Substitutions in an antibody Fv against an antitoxin domain

A lysine, long and positively charged, stands where a short loop runs into a helix on the target, an antitoxin Xre/MbcA/ParS-like toxin-binding domain-containing protein from Pseudomonadota.

Target sequence: MTKKSELELRIDELQILAIETFGTKTMADAWLHKENFALGATPISMAESESSLEEVKKVLSAISYGGVV

Starting antibody Fv: VH: EVQLVQSGAEVKKPGESLKISCKGSGYISTATYIGWVRQMPGKGLEWMGIIAPFRGRTRYSPSFQGQVTISADKSITTAYLQWSSLKASDTAMYYCARFPDVTPSPDSGLWGQGTLVTVSS VL: DIVMTQTPLSSPVTLGQPASISCRSSQSLPEVNGKIYLSWLQQRPGQPPRLLIYEASNRASGVPDRFSGSGAGTDFTLKISRVEAEDVGVYYCMQDDQYPETFGGGTKVEIK

Binder residues are marked HC (heavy chain) or LC (light chain), and unmarked residues belong to the target. Numbering runs sequentially along each chain, not by an antibody scheme. Every structure and outcome here is a computed estimate, plausible perhaps, but never measured.

1. What do HC p.Ala52Leu in CDR-H2 and LC p.Asp97Glu in CDR-L3 do together? They leave the prediction level, and the start remains the running best. Neither design settles into a reliable pose, so there are no contacts to interpret.

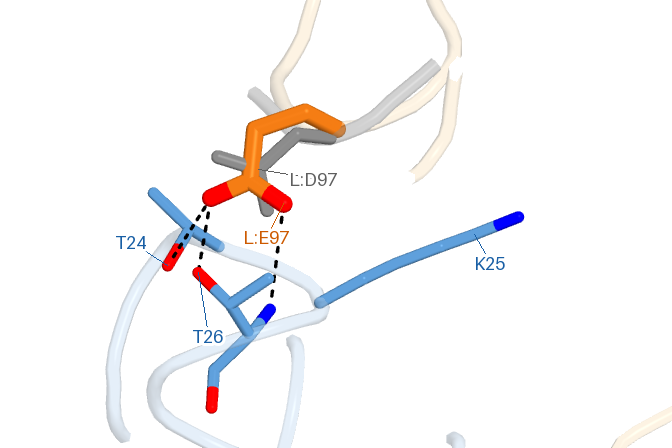
LC p.Asp97Glu near Thr24, Lys25 and Thr26, with the old side chain gray, the new one orange and target residues blue. Dashes in these pictures mark polar contacts in a single prediction; the text goes by what most predictions agree on, which may be fewer bonds.

2. How does LC p.Glu101Tyr in CDR-L3 fare? It comes out ahead in the prediction and joins the running best. The complex can now be modelled with some confidence, although the tyrosine only grazes Lys25. So light a contact hardly explains the gain; the ring may help shape the loop.

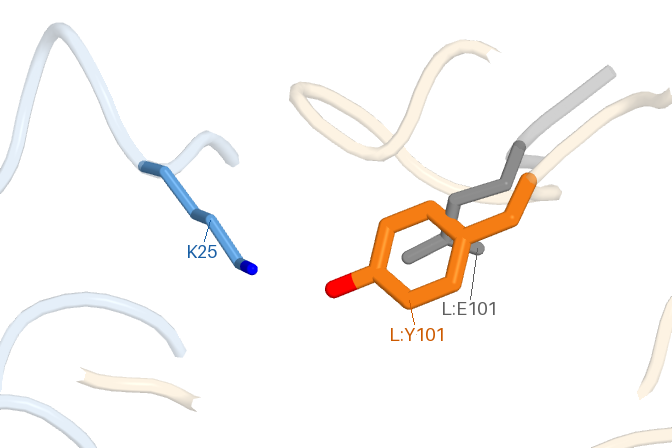
LC p.Glu101Tyr beside target Lys25.

3. What follows from pairing HC p.Tyr27His in CDR-H1 with LC p.Asp97Gly? The pair underperforms badly in silico and is dropped. Previously, HC Tyr27 rests against Lys3, while LC Asp97 hydrogen-bonds with Lys25 and Thr26. Afterwards, no dependable pose remains. A smaller ring or a floppier loop could be responsible, and this round cannot separate them.

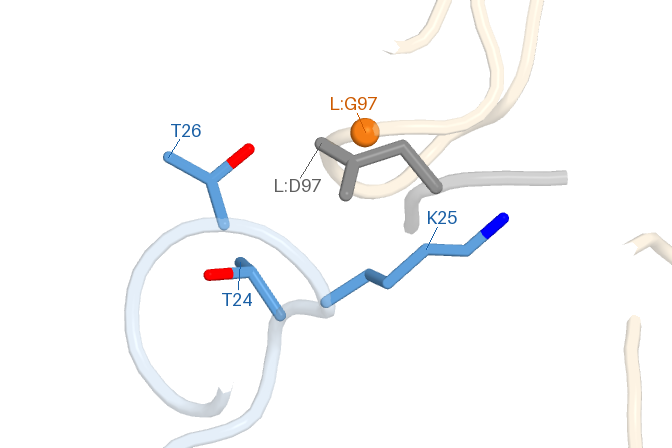
LC p.Asp97Gly with target Thr24, Lys25 and Thr26.

4. Does HC p.Thr103Ser in CDR-H3 matter? It makes no clear predicted difference and is not kept. Threonine brushes Gln15, whereas serine hydrogen-bonds to Lys4, and LC Asn33 gains contact with His33. Either small hydroxyl side chain seems acceptable.

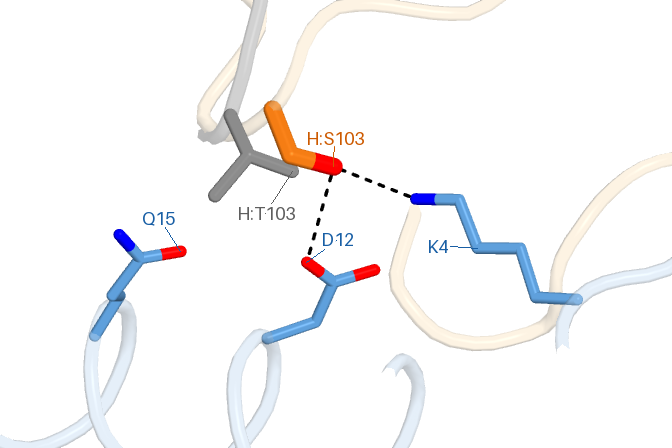
HC p.Thr103Ser among target Lys4, Asp12 and Gln15.

5. What happens with LC p.Asp97Ile alone? It ties in silico, so aspartate stays. The hydrogen bonds to Lys25 and Thr26 give way to glancing contact, and CDR-L1 loses packing against Thr26 and Ala30. Meanwhile HC Tyr33, HC Ala52 and HC Arg57 engage Glu20, which may compensate.

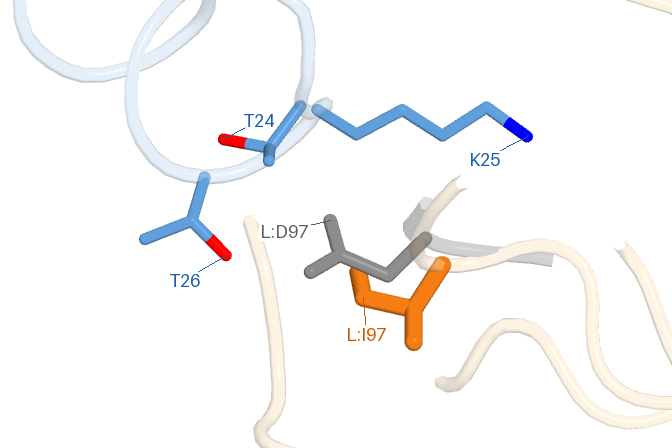
LC p.Asp97Ile beside target Thr24, Lys25 and Thr26.

6. How does the design respond to HC p.Phe54Ser in CDR-H2? The prediction hardly moves, and the running best stands. Phenylalanine lies across Asp12, Glu13 and Ile16, while serine makes no lasting contact. The contacts do not explain why losing the ring costs so little.

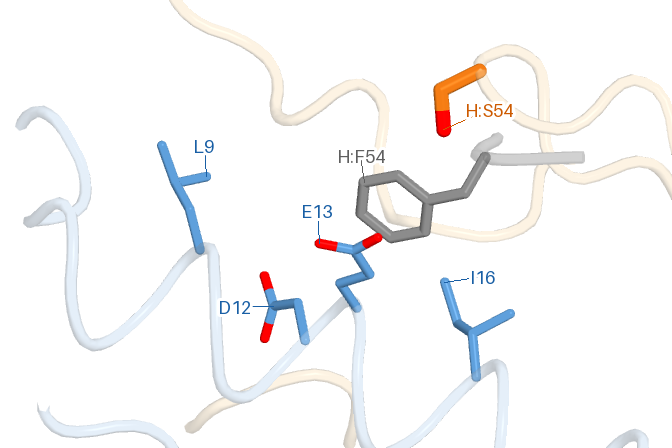
HC p.Phe54Ser with target Leu9, Asp12, Glu13 and Ile16.

7. Where does HC p.Ala52Arg leave the design? It comes out even in the prediction and is set aside. Alanine scarcely reaches Ile16 and Glu20; arginine packs against the first and forms a salt bridge with the second. CDR-L1 also gains contacts, but HC Phe54 loses its packing against Glu13 and Ile16, possibly cancelling the benefit.

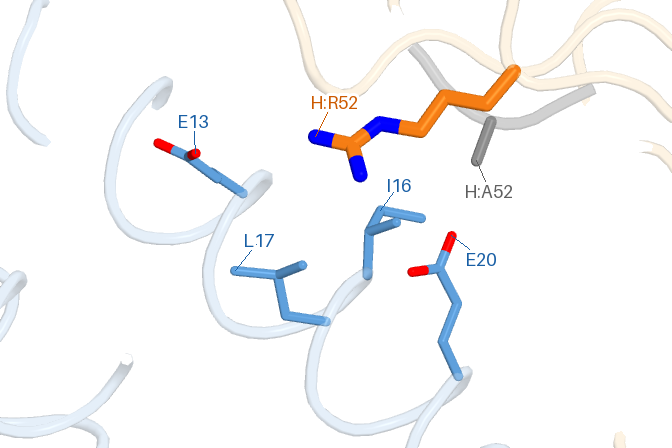
HC p.Ala52Arg near target Glu13, Ile16, Leu17 and Glu20.

8. What comes of HC p.Val102Ile in CDR-H3 with LC p.Tyr37Trp in CDR-L1? Together they are expected to help greatly, and both enter the running best. Valine only skims Gln15, Ile19 and Lys25. Isoleucine packs against all three plus Ala28, Asp29 and Leu32, and its backbone hydrogen-bonds to Gln15. Tryptophan keeps the tyrosine's packing against Lys25 and Thr26 and trades a hydrogen bond to Asp29 for packing. Elsewhere, HC Arg55 gains a salt bridge with Glu20. The larger nonpolar side chains probably fill the space around Lys25 better, though neither can be credited alone.

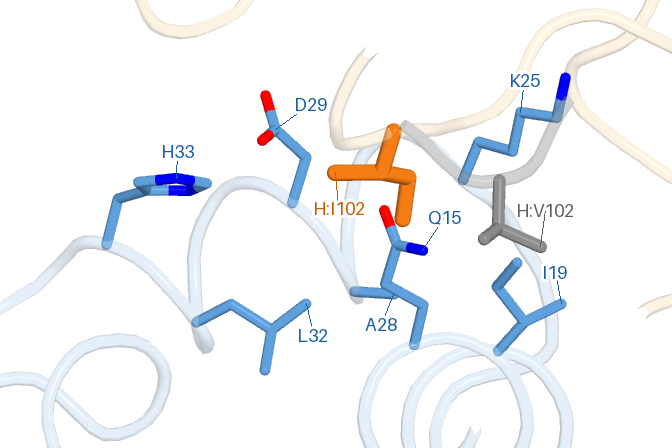
HC p.Val102Ile, with the old binder laid onto the new pose, among target Gln15, Ile19, Lys25, Ala28, Asp29 and Leu32.

9. What is the effect of HC p.Asp101Leu in CDR-H3? It outperforms the running best in silico and is carried forward. Aspartate sits close to Asp12, one negative charge against another, whereas leucine packs against Asp12 and Ile16. HC Arg98 now forms a salt bridge with Asp12, and HC Arg59 takes over the Glu20 bridge from HC Arg55, which hydrogen-bonds to Thr21. Relief of repulsion and added packing probably both contribute.

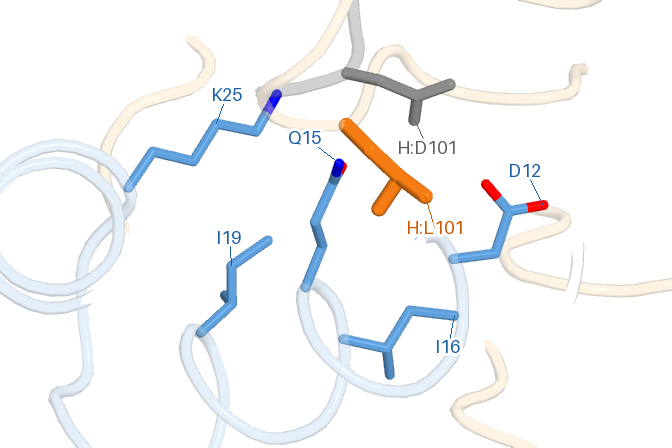
HC p.Asp101Leu with target Asp12, Gln15, Ile16, Ile19 and Lys25.

10. How do HC p.Tyr27Glu and HC p.Ile102His fare together? They come out far behind in the prediction and are discarded. In the running best, HC Tyr27 lies against Met1, Lys4 and Glu8 and hydrogen-bonds to Glu8, while HC Ile102 nestles among Gln15, Ile19, Lys25, Ala28 and Asp29. The variant cannot be placed reliably. Glutamate may repel Glu8, and polar histidine may fit the isoleucine's niche poorly, but their shares are unknown.

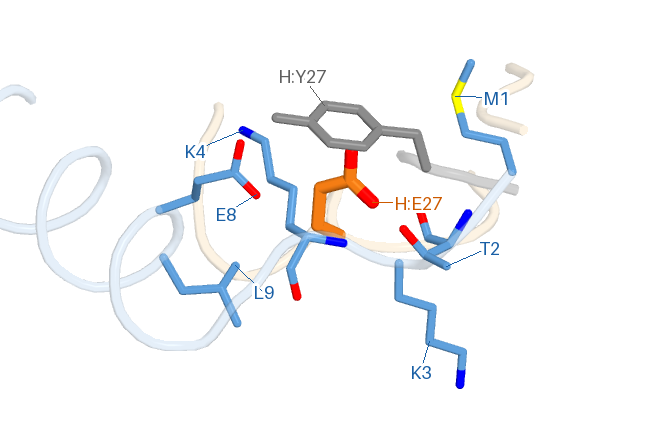
HC p.Tyr27Glu, with the variant laid onto the earlier design's pose, near target Met1, Lys3, Lys4 and Glu8.

11. Does HC p.Leu101Met shift the prediction? It makes little difference, and leucine remains. Packing moves from Asp12 and Ile16 to Gln15 and Ile16, and HC Thr103 reaches Ile11. Both side chains are uncharged and hydrophobic, which suggests that this character matters more than exact shape.

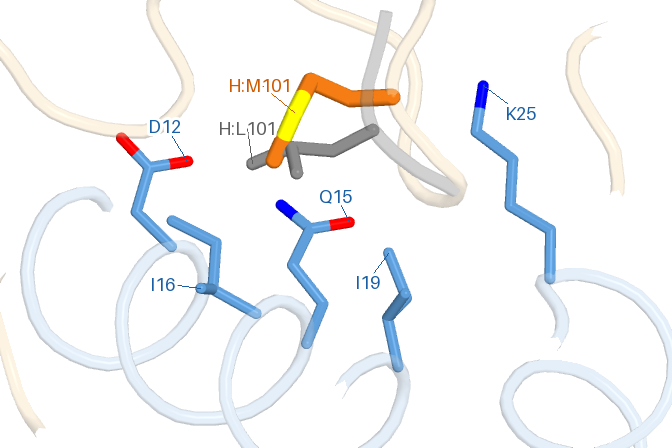
HC p.Leu101Met among target Asp12, Gln15, Ile16, Ile19 and Lys25.

12. What does HC p.Arg55Lys do in CDR-H2? The result is a draw in silico, so arginine is retained. Lysine preserves the contact with Leu17 but lacks the hydrogen bond to Thr21, which therefore seems to add little.

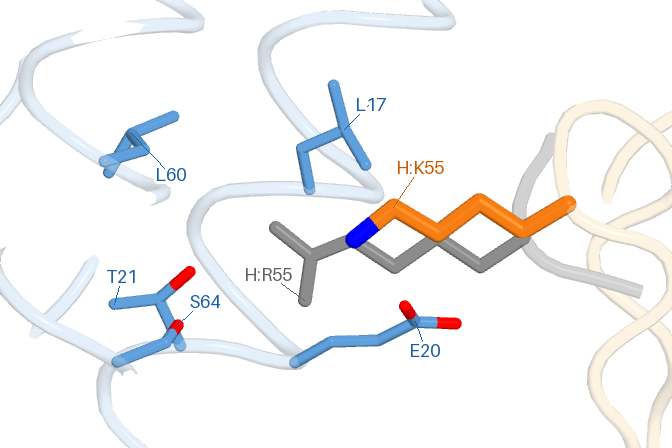
HC p.Arg55Lys near target Leu17, Glu20, Thr21, Leu60 and Ser64.

13. How does HC p.Tyr33Phe in CDR-H1 compare? It is expected neither to help nor to hurt, and is not adopted. Both rings rest on Ile16, and phenylalanine also meets Ile19. The hydroxyl appears dispensable.

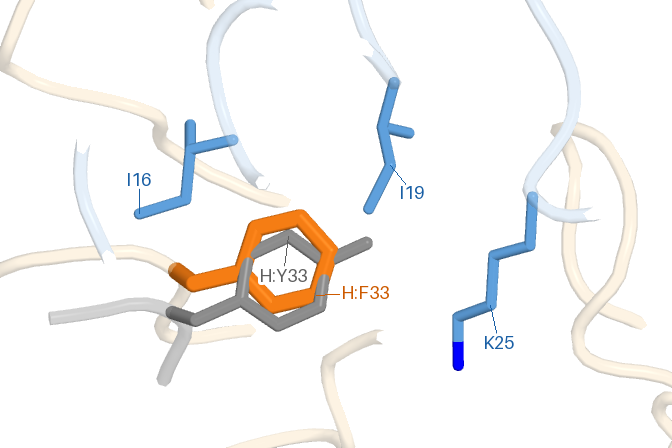
HC p.Tyr33Phe beside target Ile16, Ile19 and Lys25.

14. What changes with HC p.Gly26Ala in CDR-H1? The prediction holds steady, and glycine stays. A faint contact with Lys3 is replaced by packing against Met1. A small contact at the target's possibly mobile chain end may be worth little.

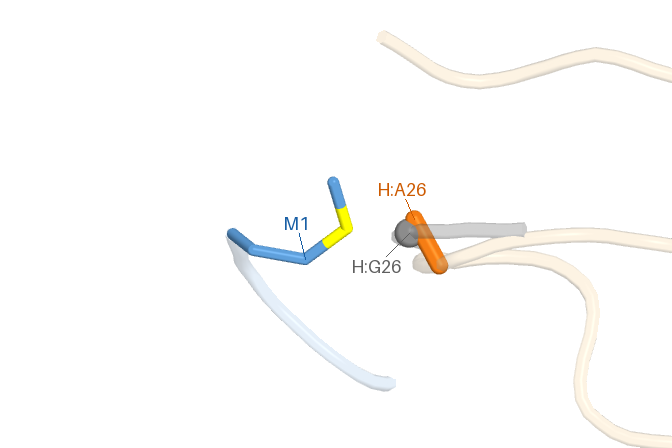
HC p.Gly26Ala next to target Met1.

15. What results from HC p.Arg98Gly in CDR-H3 with LC p.Asp97Asn? The combination is expected to hurt and is rejected. Glycine gives up the salt bridge with Asp12, though it also removes a positive charge near Lys4. Asparagine keeps the hydrogen bonds to the backbone of Lys25 and Thr26, but loses a further bond to Thr26 and the packing against Thr24. Among other shifts, HC Tyr27 lets go of Glu8. Because LC position 97 tolerates isoleucine in round 5, the arginine's loss is the likelier cause, but no variant isolates it.

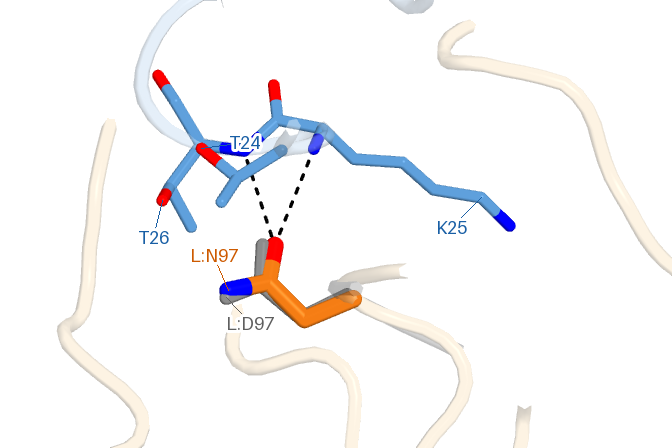
LC p.Asp97Asn with target Thr24, Lys25 and Thr26.

16. How does LC p.Tyr99Phe in CDR-L3 perform? It matches the running best in silico and is not taken up. Without its hydroxyl, the ring loses the hydrogen bond to Glu20 and only brushes Ile19 and Gly23. The salt bridge from HC Arg59 to Glu20 also disappears, suggesting that these polar contacts bring little net benefit.

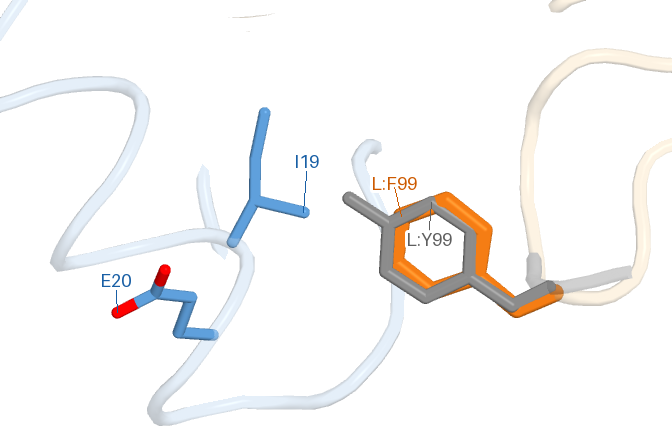
LC p.Tyr99Phe near target Ile19 and Glu20.

The best design overall is that of round 9, carrying LC p.Glu101Tyr, LC p.Tyr37Trp, HC p.Val102Ile and HC p.Asp101Leu. It comes out far ahead of the start in the prediction, and its interface is modelled with moderate confidence.

Final sequence: VH: EVQLVQSGAEVKKPGESLKISCKGSGYISTATYIGWVRQMPGKGLEWMGIIAPFRGRTRYSPSFQGQVTISADKSITTAYLQWSSLKASDTAMYYCARFPLITPSPDSGLWGQGTLVTVSS VL: DIVMTQTPLSSPVTLGQPASISCRSSQSLPEVNGKIWLSWLQQRPGQPPRLLIYEASNRASGVPDRFSGSGAGTDFTLKISRVEAEDVGVYYCMQDDQYPYTFGGGTKVEIK

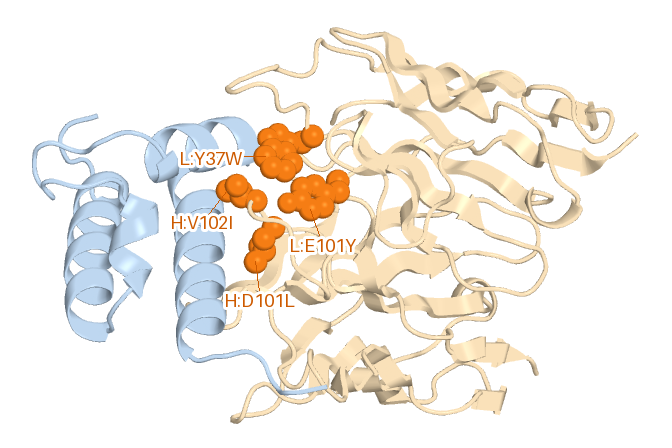
The whole final complex, with the target pale blue, the binder pale orange and side chains that differ from the start as orange spheres.

Against this target, the predictions favor a nonpolar core bordered by complementary charges. In CDR-H3, that means leucine or methionine at HC position 101 against Ile16, and isoleucine at HC position 102 among Gln15, Ile19 and Ala28. The isoleucine is favored together with tryptophan at LC position 37, which covers Lys25, Thr26 and Asp29. Lys25 also forms a salt bridge with LC Asp96, yet nearby LC position 101 does better with tyrosine than with glutamate.

Around that core, the predictions support keeping HC Arg98 opposite Asp12 and HC Tyr27 against Glu8, although the evidence for both comes from paired substitutions. They are largely indifferent to the changes tried in CDR-H2 and to individual polar contacts with Glu20. The clearest thing to avoid is an acidic side chain facing Asp12. Less certainly, the predictions also disfavor histidine at HC position 102, histidine or glutamate at HC position 27, and glycine at HC position 98 or LC position 97.